# Changing a minibinder against a peroxiredoxin

The target is thioredoxin-dependent peroxiredoxin from Micrococcales.

Target sequence: MAQLEVGQQAPEFTLKNQHGDAVSLSDLRGSKVVLWFYPEAMTSACRSQACDFRDSFGPLEAAGYTVVGVSRDSVEKLASAAETDGLQYTLLSDPDHEVHEQYATWGEKSMYGRTVIGVKRSTFVLDEHGVITHTFYNTKAKGHLAMLNKRLAFGE

Starting binder: SEINELTEFFLILLEEGDESADDFEDYLIDVLHQFPNKEEQVEFLKGLLEHMKKEGIDPELVEEFEKVLKRFEENGDIDEIVDFLRQIFEAKNQ

Folding the sequences together gives this model.
Amino acid sequence: MAQLEVGQQAPEFTLKNQHGDAVSLSDLRGSKVVLWFYPEAMTSACRSQACDFRDSFGPLEAAGYTVVGVSRDSVEKLASAAETDGLQYTLLSDPDHEVHEQYATWGEKSMYGRTVIGVKRSTFVLDEHGVITHTFYNTKAKGHLAMLNKRLAFGE
Amino acid sequence: SEINELTEFFLILLEEGDESADDFEDYLIDVLHQFPNKEEQVEFLKGLLEHMKKEGIDPELVEEFEKVLKRFEENGDIDEIVDFLRQIFEAKNQ
């Protein structure tokens, strides 16, 4: 899967959110989008990042962004995660990793000279027309929102 | 076997890994999801537990691992076992 490029139209998808409702990427036209892919809800790193997005949600909305998280978790697990940590933004379920593949966030990863296949923590920023303005592949969970704020200037 | 090799590799990581705890967590999540079923996930985790027992590692950690693993066998949810092993990694390498 080739990595996506700035200026490209983001691949279209429809996934169920934490409420069981279908959400299409095209439904978000008119807003800028922060589209965030992560490995597993409720694990320490992912939970910390999800809470950072929660805490930045107001500033992001004020700057014209909406936040959408995507993982392989079931709708039921995403509902539980949202309730537990008070997550107000959209969480989408991609259990078959098909949308992950379209975004090149699924594939071979290397650690300690060993290869695994899994989710590559990644963030995409889309304009109001669904065109990619930023790509961040293989991101670290810690400090991610501070990095995004620096690039997008939403907390100023 | 592959499970034995993964077990030995994770024992090295838990004792001597120099990656961040976030990277360890992400890698462990990926490894667990590569097993085709919960039974093989349990086999891998029991291998880690057996090694900890043989090495005489902190009996309180062994007891806690046994409790967490029993809950994993019942519910199939990896987040608690991932967080437990992450905490061991942090204690050894931070």

All structures and binding outcomes here are computational estimates, and none has been measured.

## E25D

What happens when the binder's Glu25, in helix 2, keeps its charge but loses a carbon?

Prediction: The modelled interaction gets much weaker, and the starting design remains the incumbent, the best so far. Glu25 hydrogen-bonds to target Thr43 and the backbone of target Ser44 and Ala45. Aspartate may be too short to reach them, though the model cannot place this mutant reliably.

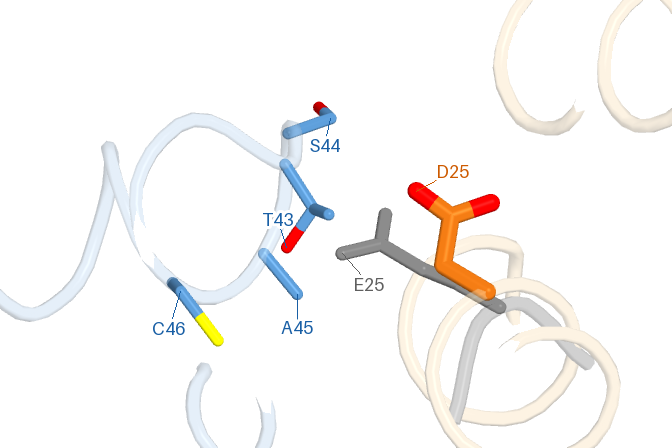
E25D beside target Thr43, Ser44, Ala45 and Cys46, with the old side chain gray, the new one orange and target residues blue. Throughout, dashed lines are the polar contacts of just the one model drawn; some don't hold up in repeat predictions, and the text doesn't count them.

## L13A and D18A

How does the binder fare with alanines at Leu13, in helix 1, and Asp18, in a loop?

Prediction: By the model, it is less likely to bind, so both changes are dropped. Leu13 rests against target Tyr112, which Asp18 only grazes. Lost hydrophobic packing is a plausible cause, but the mutant's placement is uncertain and neither change is tested alone.

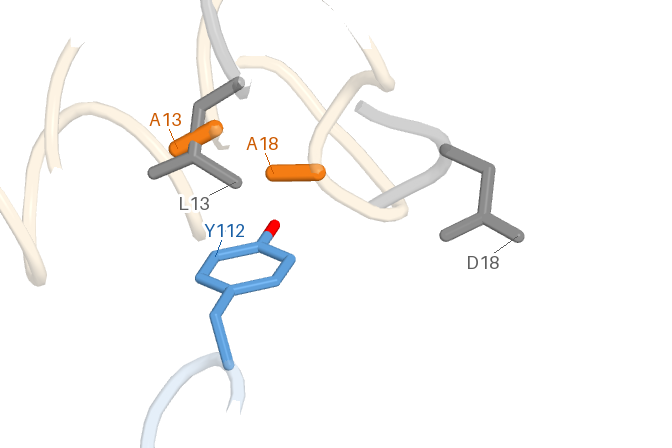
L13A and D18A near target Tyr112.

## F9K

What does lysine do in place of the binder's Phe9, in helix 1?

Prediction: It greatly weakens the modelled interaction, and the incumbent stays. Phe9 lies against target Tyr112 and Arg114. No dependable arrangement emerges for the mutant, but trading an aromatic ring for a positive charge near arginine is probably unfavorable.

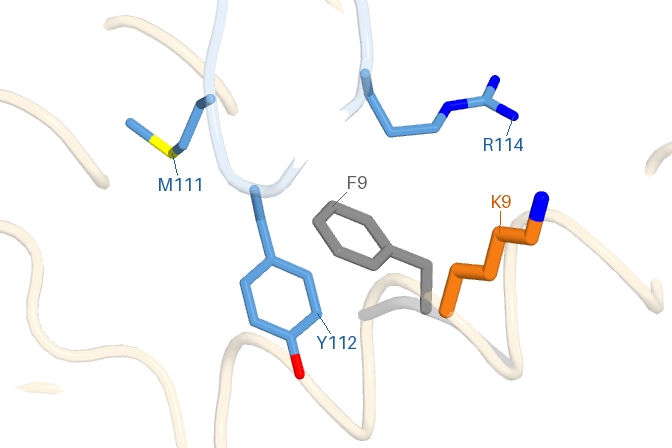
F9K with target Met111, Tyr112 and Arg114.

## D83N

What if the binder's Asp83, in helix 5, becomes a neutral amide?

Prediction: The modelled interaction gets much stronger, making this mutant the incumbent. Asp83 hydrogen-bonds to the backbone of target Ser44. Asn83 keeps that bond, adds one to the backbone of target Met42 and touches target Thr43. The likely advantage is that an amide can donate hydrogen bonds as well as accept them, which suits exposed backbone.

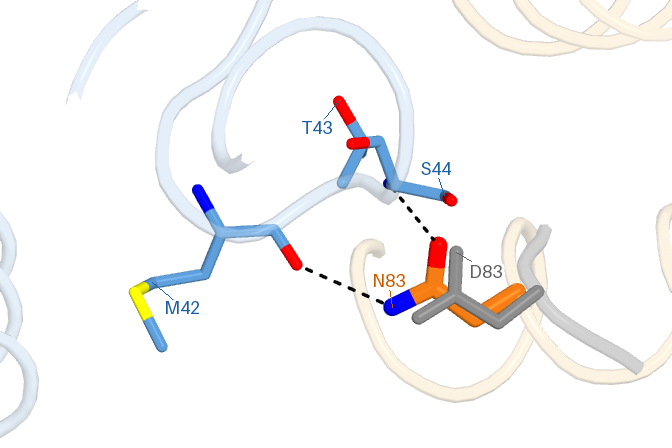
D83N with target Met42, Thr43 and Ser44.

## E19G and Y27F

What follows when the binder loses the side chain of loop residue Glu19 and the hydroxyl of Tyr27, in helix 2?

Prediction: Binding becomes more likely in the model, and both changes join the incumbent. Gly19 gives up the glutamate's contact with target Tyr112. Phe27 keeps the tyrosine's contacts with target Met111 and Val116 and also reaches Tyr112 and Arg114. A less polar ring may settle better there, although glycine's flexibility could also contribute.

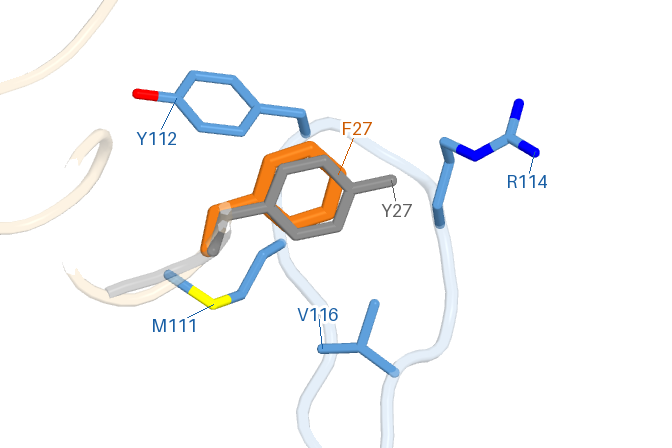
Y27F among target Met111, Tyr112, Arg114 and Val116.

## D18M and N83I

How do hydrophobic replacements for the binder's Asp18 and Asn83 perform?

Prediction: The modelled interaction is far weaker, so neither is kept. Met18 preserves the backbone hydrogen bond from position 18 to target Tyr112. Ile83, however, loses the bonds to the backbone of target Met42 and Ser44 and only skims that surface, making it the likelier cause.

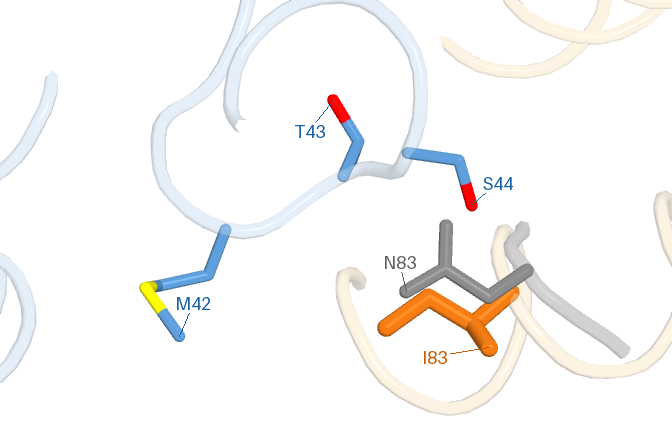
N83I beside target Met42, Thr43 and Ser44.

## D26L and R86F

Suppose the binder's Asp26, in helix 2, and Arg86, in helix 5, both turn nonpolar: what results?

Prediction: This mutant is much less likely to bind, by the model, and is set aside. Leu26 touches target Pro39 and Met111 but forfeits the aspartate's salt bridge to target Arg121. Phe86 meets target Ser44, as the arginine does. The lost bridge may outweigh the new packing, though R86F could share the blame.

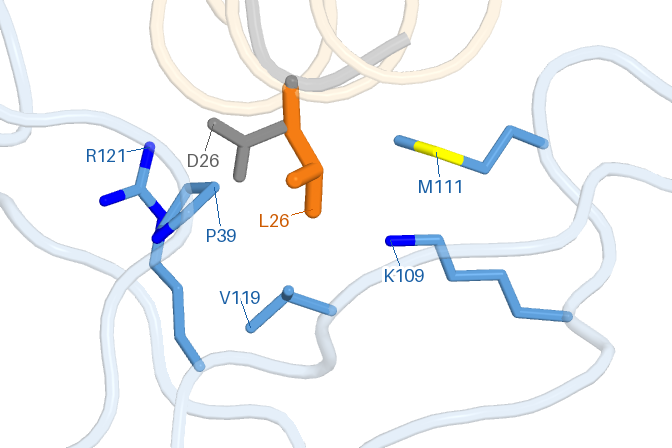
D26L with target Pro39, Met111 and Arg121.

## F27M and I78H

What comes of methionine at the binder's Phe27 together with histidine at Ile78, in helix 5?

Prediction: A much weaker modelled interaction leaves the incumbent in place. Met27 lacks the ring's contact with target Tyr112, and binder Asp18 loses its backbone bond to that tyrosine. His78 stays against target Glu40 and adds a hydrogen bond to it. The losses around Tyr112 may dominate, but the two changes cannot be separated.

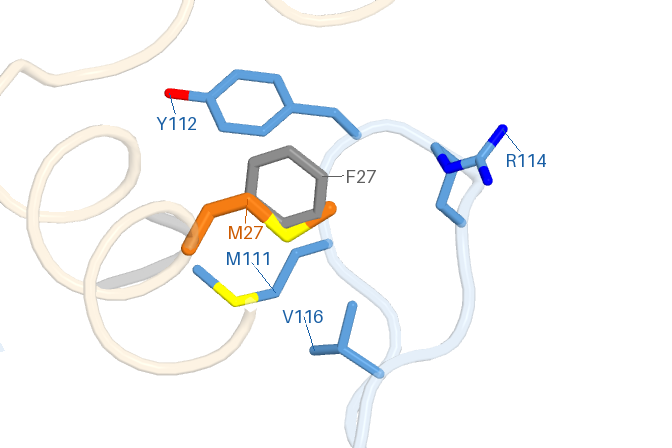
F27M among target Met111, Tyr112, Arg114 and Val116.

## N83F

How does an aromatic ring compare with the binder's Asn83?

Prediction: The model makes binding far less likely, so asparagine stays. Phe83 merely brushes target Ser44, without the bonds to the target backbone, and binder Glu25 loses its hydrogen bond to target Thr43. Alongside N83I, this suggests that the site needs a compact polar group.

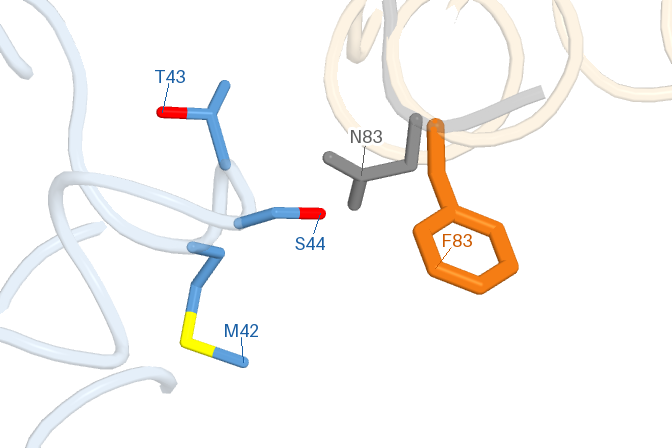
N83F near target Met42, Thr43 and Ser44.

## D79V and Q87Y

What is the effect of valine at Asp79 and tyrosine at Gln87, both in the binder's helix 5?

Prediction: The modelled interaction strengthens, and both changes are carried forward. Like the aspartate, Val79 sits against target Met42 and Thr43, where a nonpolar group may fit better. It no longer touches target Lys77, which now forms a salt bridge with binder Asp77, although that aspartate also nears the like charge of target Glu40. Position 87 makes no lasting target contact before or after, but an indirect contribution remains possible.

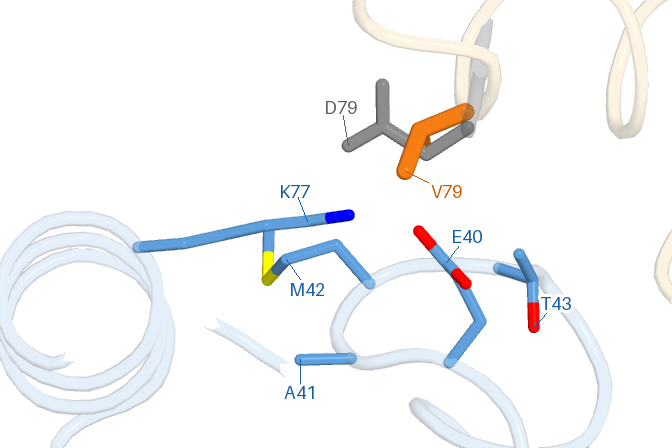
D79V with target Glu40, Met42, Thr43 and Lys77.

## F27L and I29M

Where do leucine at Phe27 and methionine at Ile29, both in helix 2, leave the binder?

Prediction: It is less likely to bind, by the model, and the incumbent holds. Leu27 loses the ring's contact with target Arg114, while Met29 keeps target Pro39 and Glu40 but loses Thr43. Contacts around target Tyr112 also rearrange. Both replacements are hydrophobic, so shape probably matters at one or both positions.

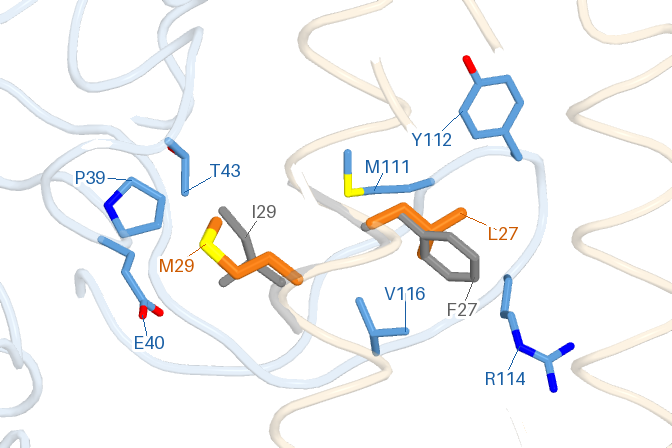
F27L and I29M with target Pro39, Glu40, Thr43, Met111, Tyr112, Arg114 and Val116.

## E25V

What happens with a small, branched valine at the binder's Glu25?

Prediction: The modelled interaction weakens sharply, and glutamate is retained. Val25 scarcely reaches target Thr43 and Ser44 and makes none of the glutamate's hydrogen bonds. Taken with E25D, this implies that both length and a hydrogen-bonding tip are needed.

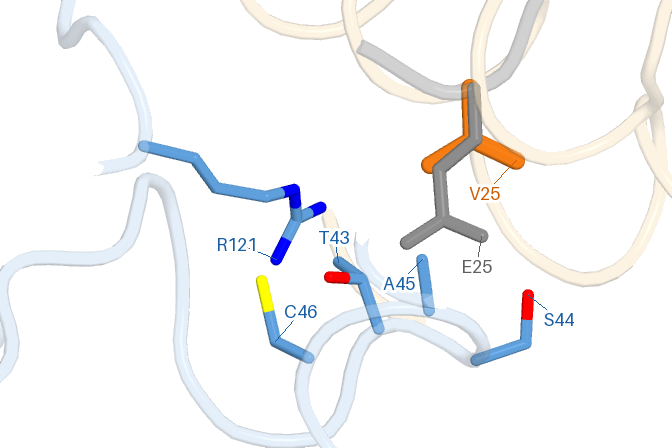
E25V beside target Thr43, Ser44, Ala45, Cys46 and Arg121.

## D18G and Q34H

How does the binder respond to glycine at Asp18 and histidine at Gln34, in helix 2?

Prediction: Binding is about as likely as before in the model, and neither change is adopted. Gly18 keeps the backbone bond to target Tyr112, which needs no side chain. His34 loses the glutamine's contacts with target Val116 and Ile117, so these may matter little, unless the changes offset each other.

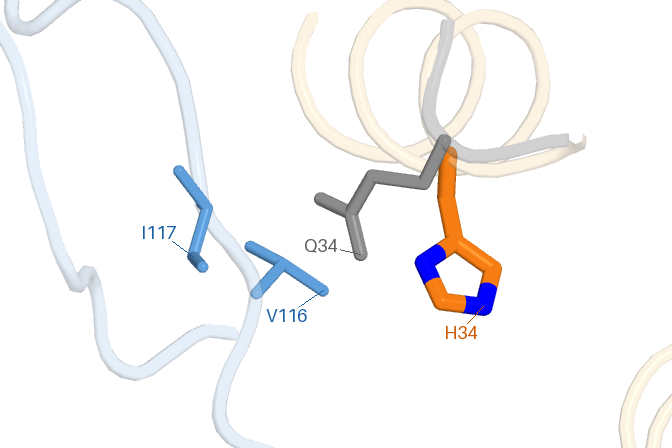
Q34H near target Val116 and Ile117.

## F10M

What if the binder's Phe10, in helix 1, becomes methionine?

Prediction: The modelled interaction is essentially unchanged, and Phe10 stays. Neither side chain consistently touches the target. Some contacts elsewhere disappear, including that of binder Phe27 with target Arg114, without an evident cost.

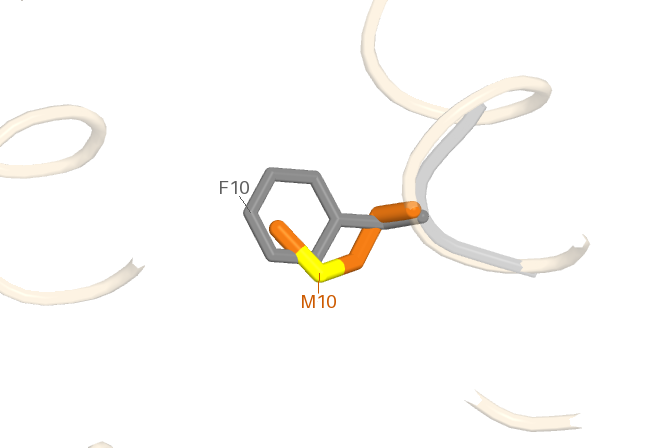
F10M, with no target residue close enough to draw.

## E64K

What does reversing the charge of the binder's Glu64, in helix 4, do?

Prediction: The modelled interaction stays about as strong, so the incumbent is kept. Neither glutamate nor lysine holds a contact with the target here, which probably explains the indifference.

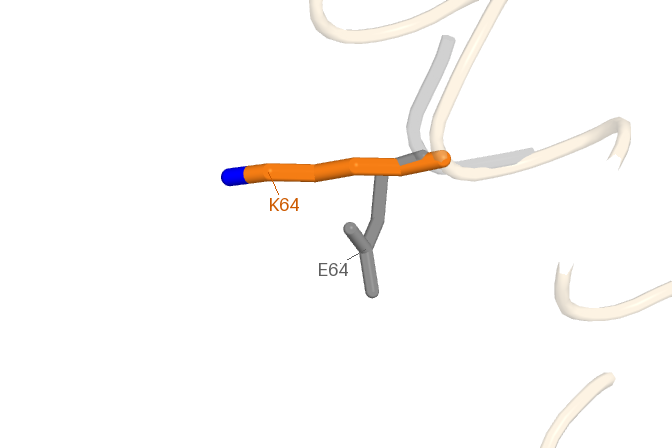
E64K, with no target residue near enough to show.

## The resulting design

The best design carries E19G, Y27F, D79V, D83N and Q87Y. Its modelled interaction is much stronger than the starting binder's, and its interface is predicted with confidence.

Final binder: SEINELTEFFLILLEEGDGSADDFEDFLIDVLHQFPNKEEQVEFLKGLLEHMKKEGIDPELVEEFEKVLKRFEENGDIVEIVNFLRYIFEAKNQ

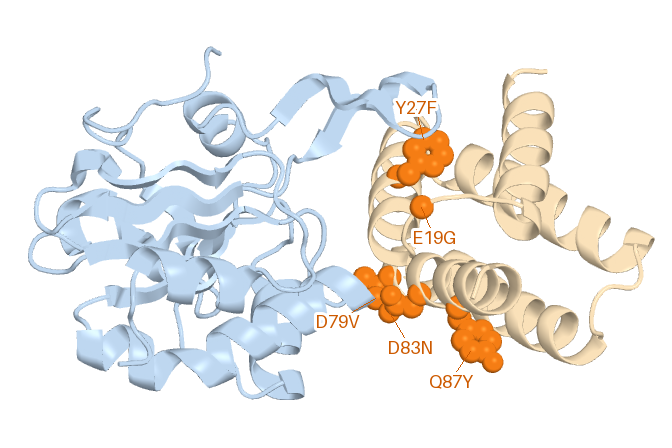
The final complex, with the target pale blue, the binder pale orange and side chains that differ from the start as orange spheres.

## What this target wants

The predictions favor well-fitted polar groups along the target's Met42 to Ala45 stretch: a long glutamate at binder position 25 and an asparagine at 83, both bonding to target backbone. Around target Tyr112 and Arg114, they favor phenylalanine at binder position 9.

Paired changes give less certain support for the binder's Phe27 and Leu13 against target Tyr112, Asp26 opposite target Arg121, and branched, nonpolar Ile29 and Val79 beside target Thr43. Binder positions 10, 18, 34 and 64 appear more tolerant.

By the model, the changes to avoid in the binder are shortening Glu25, putting an acid or a hydrophobic group at 83, and placing lysine at 9. Giving up the ring at 27 or the salt bridge at 26 also looks risky, even when other contacts appear in exchange.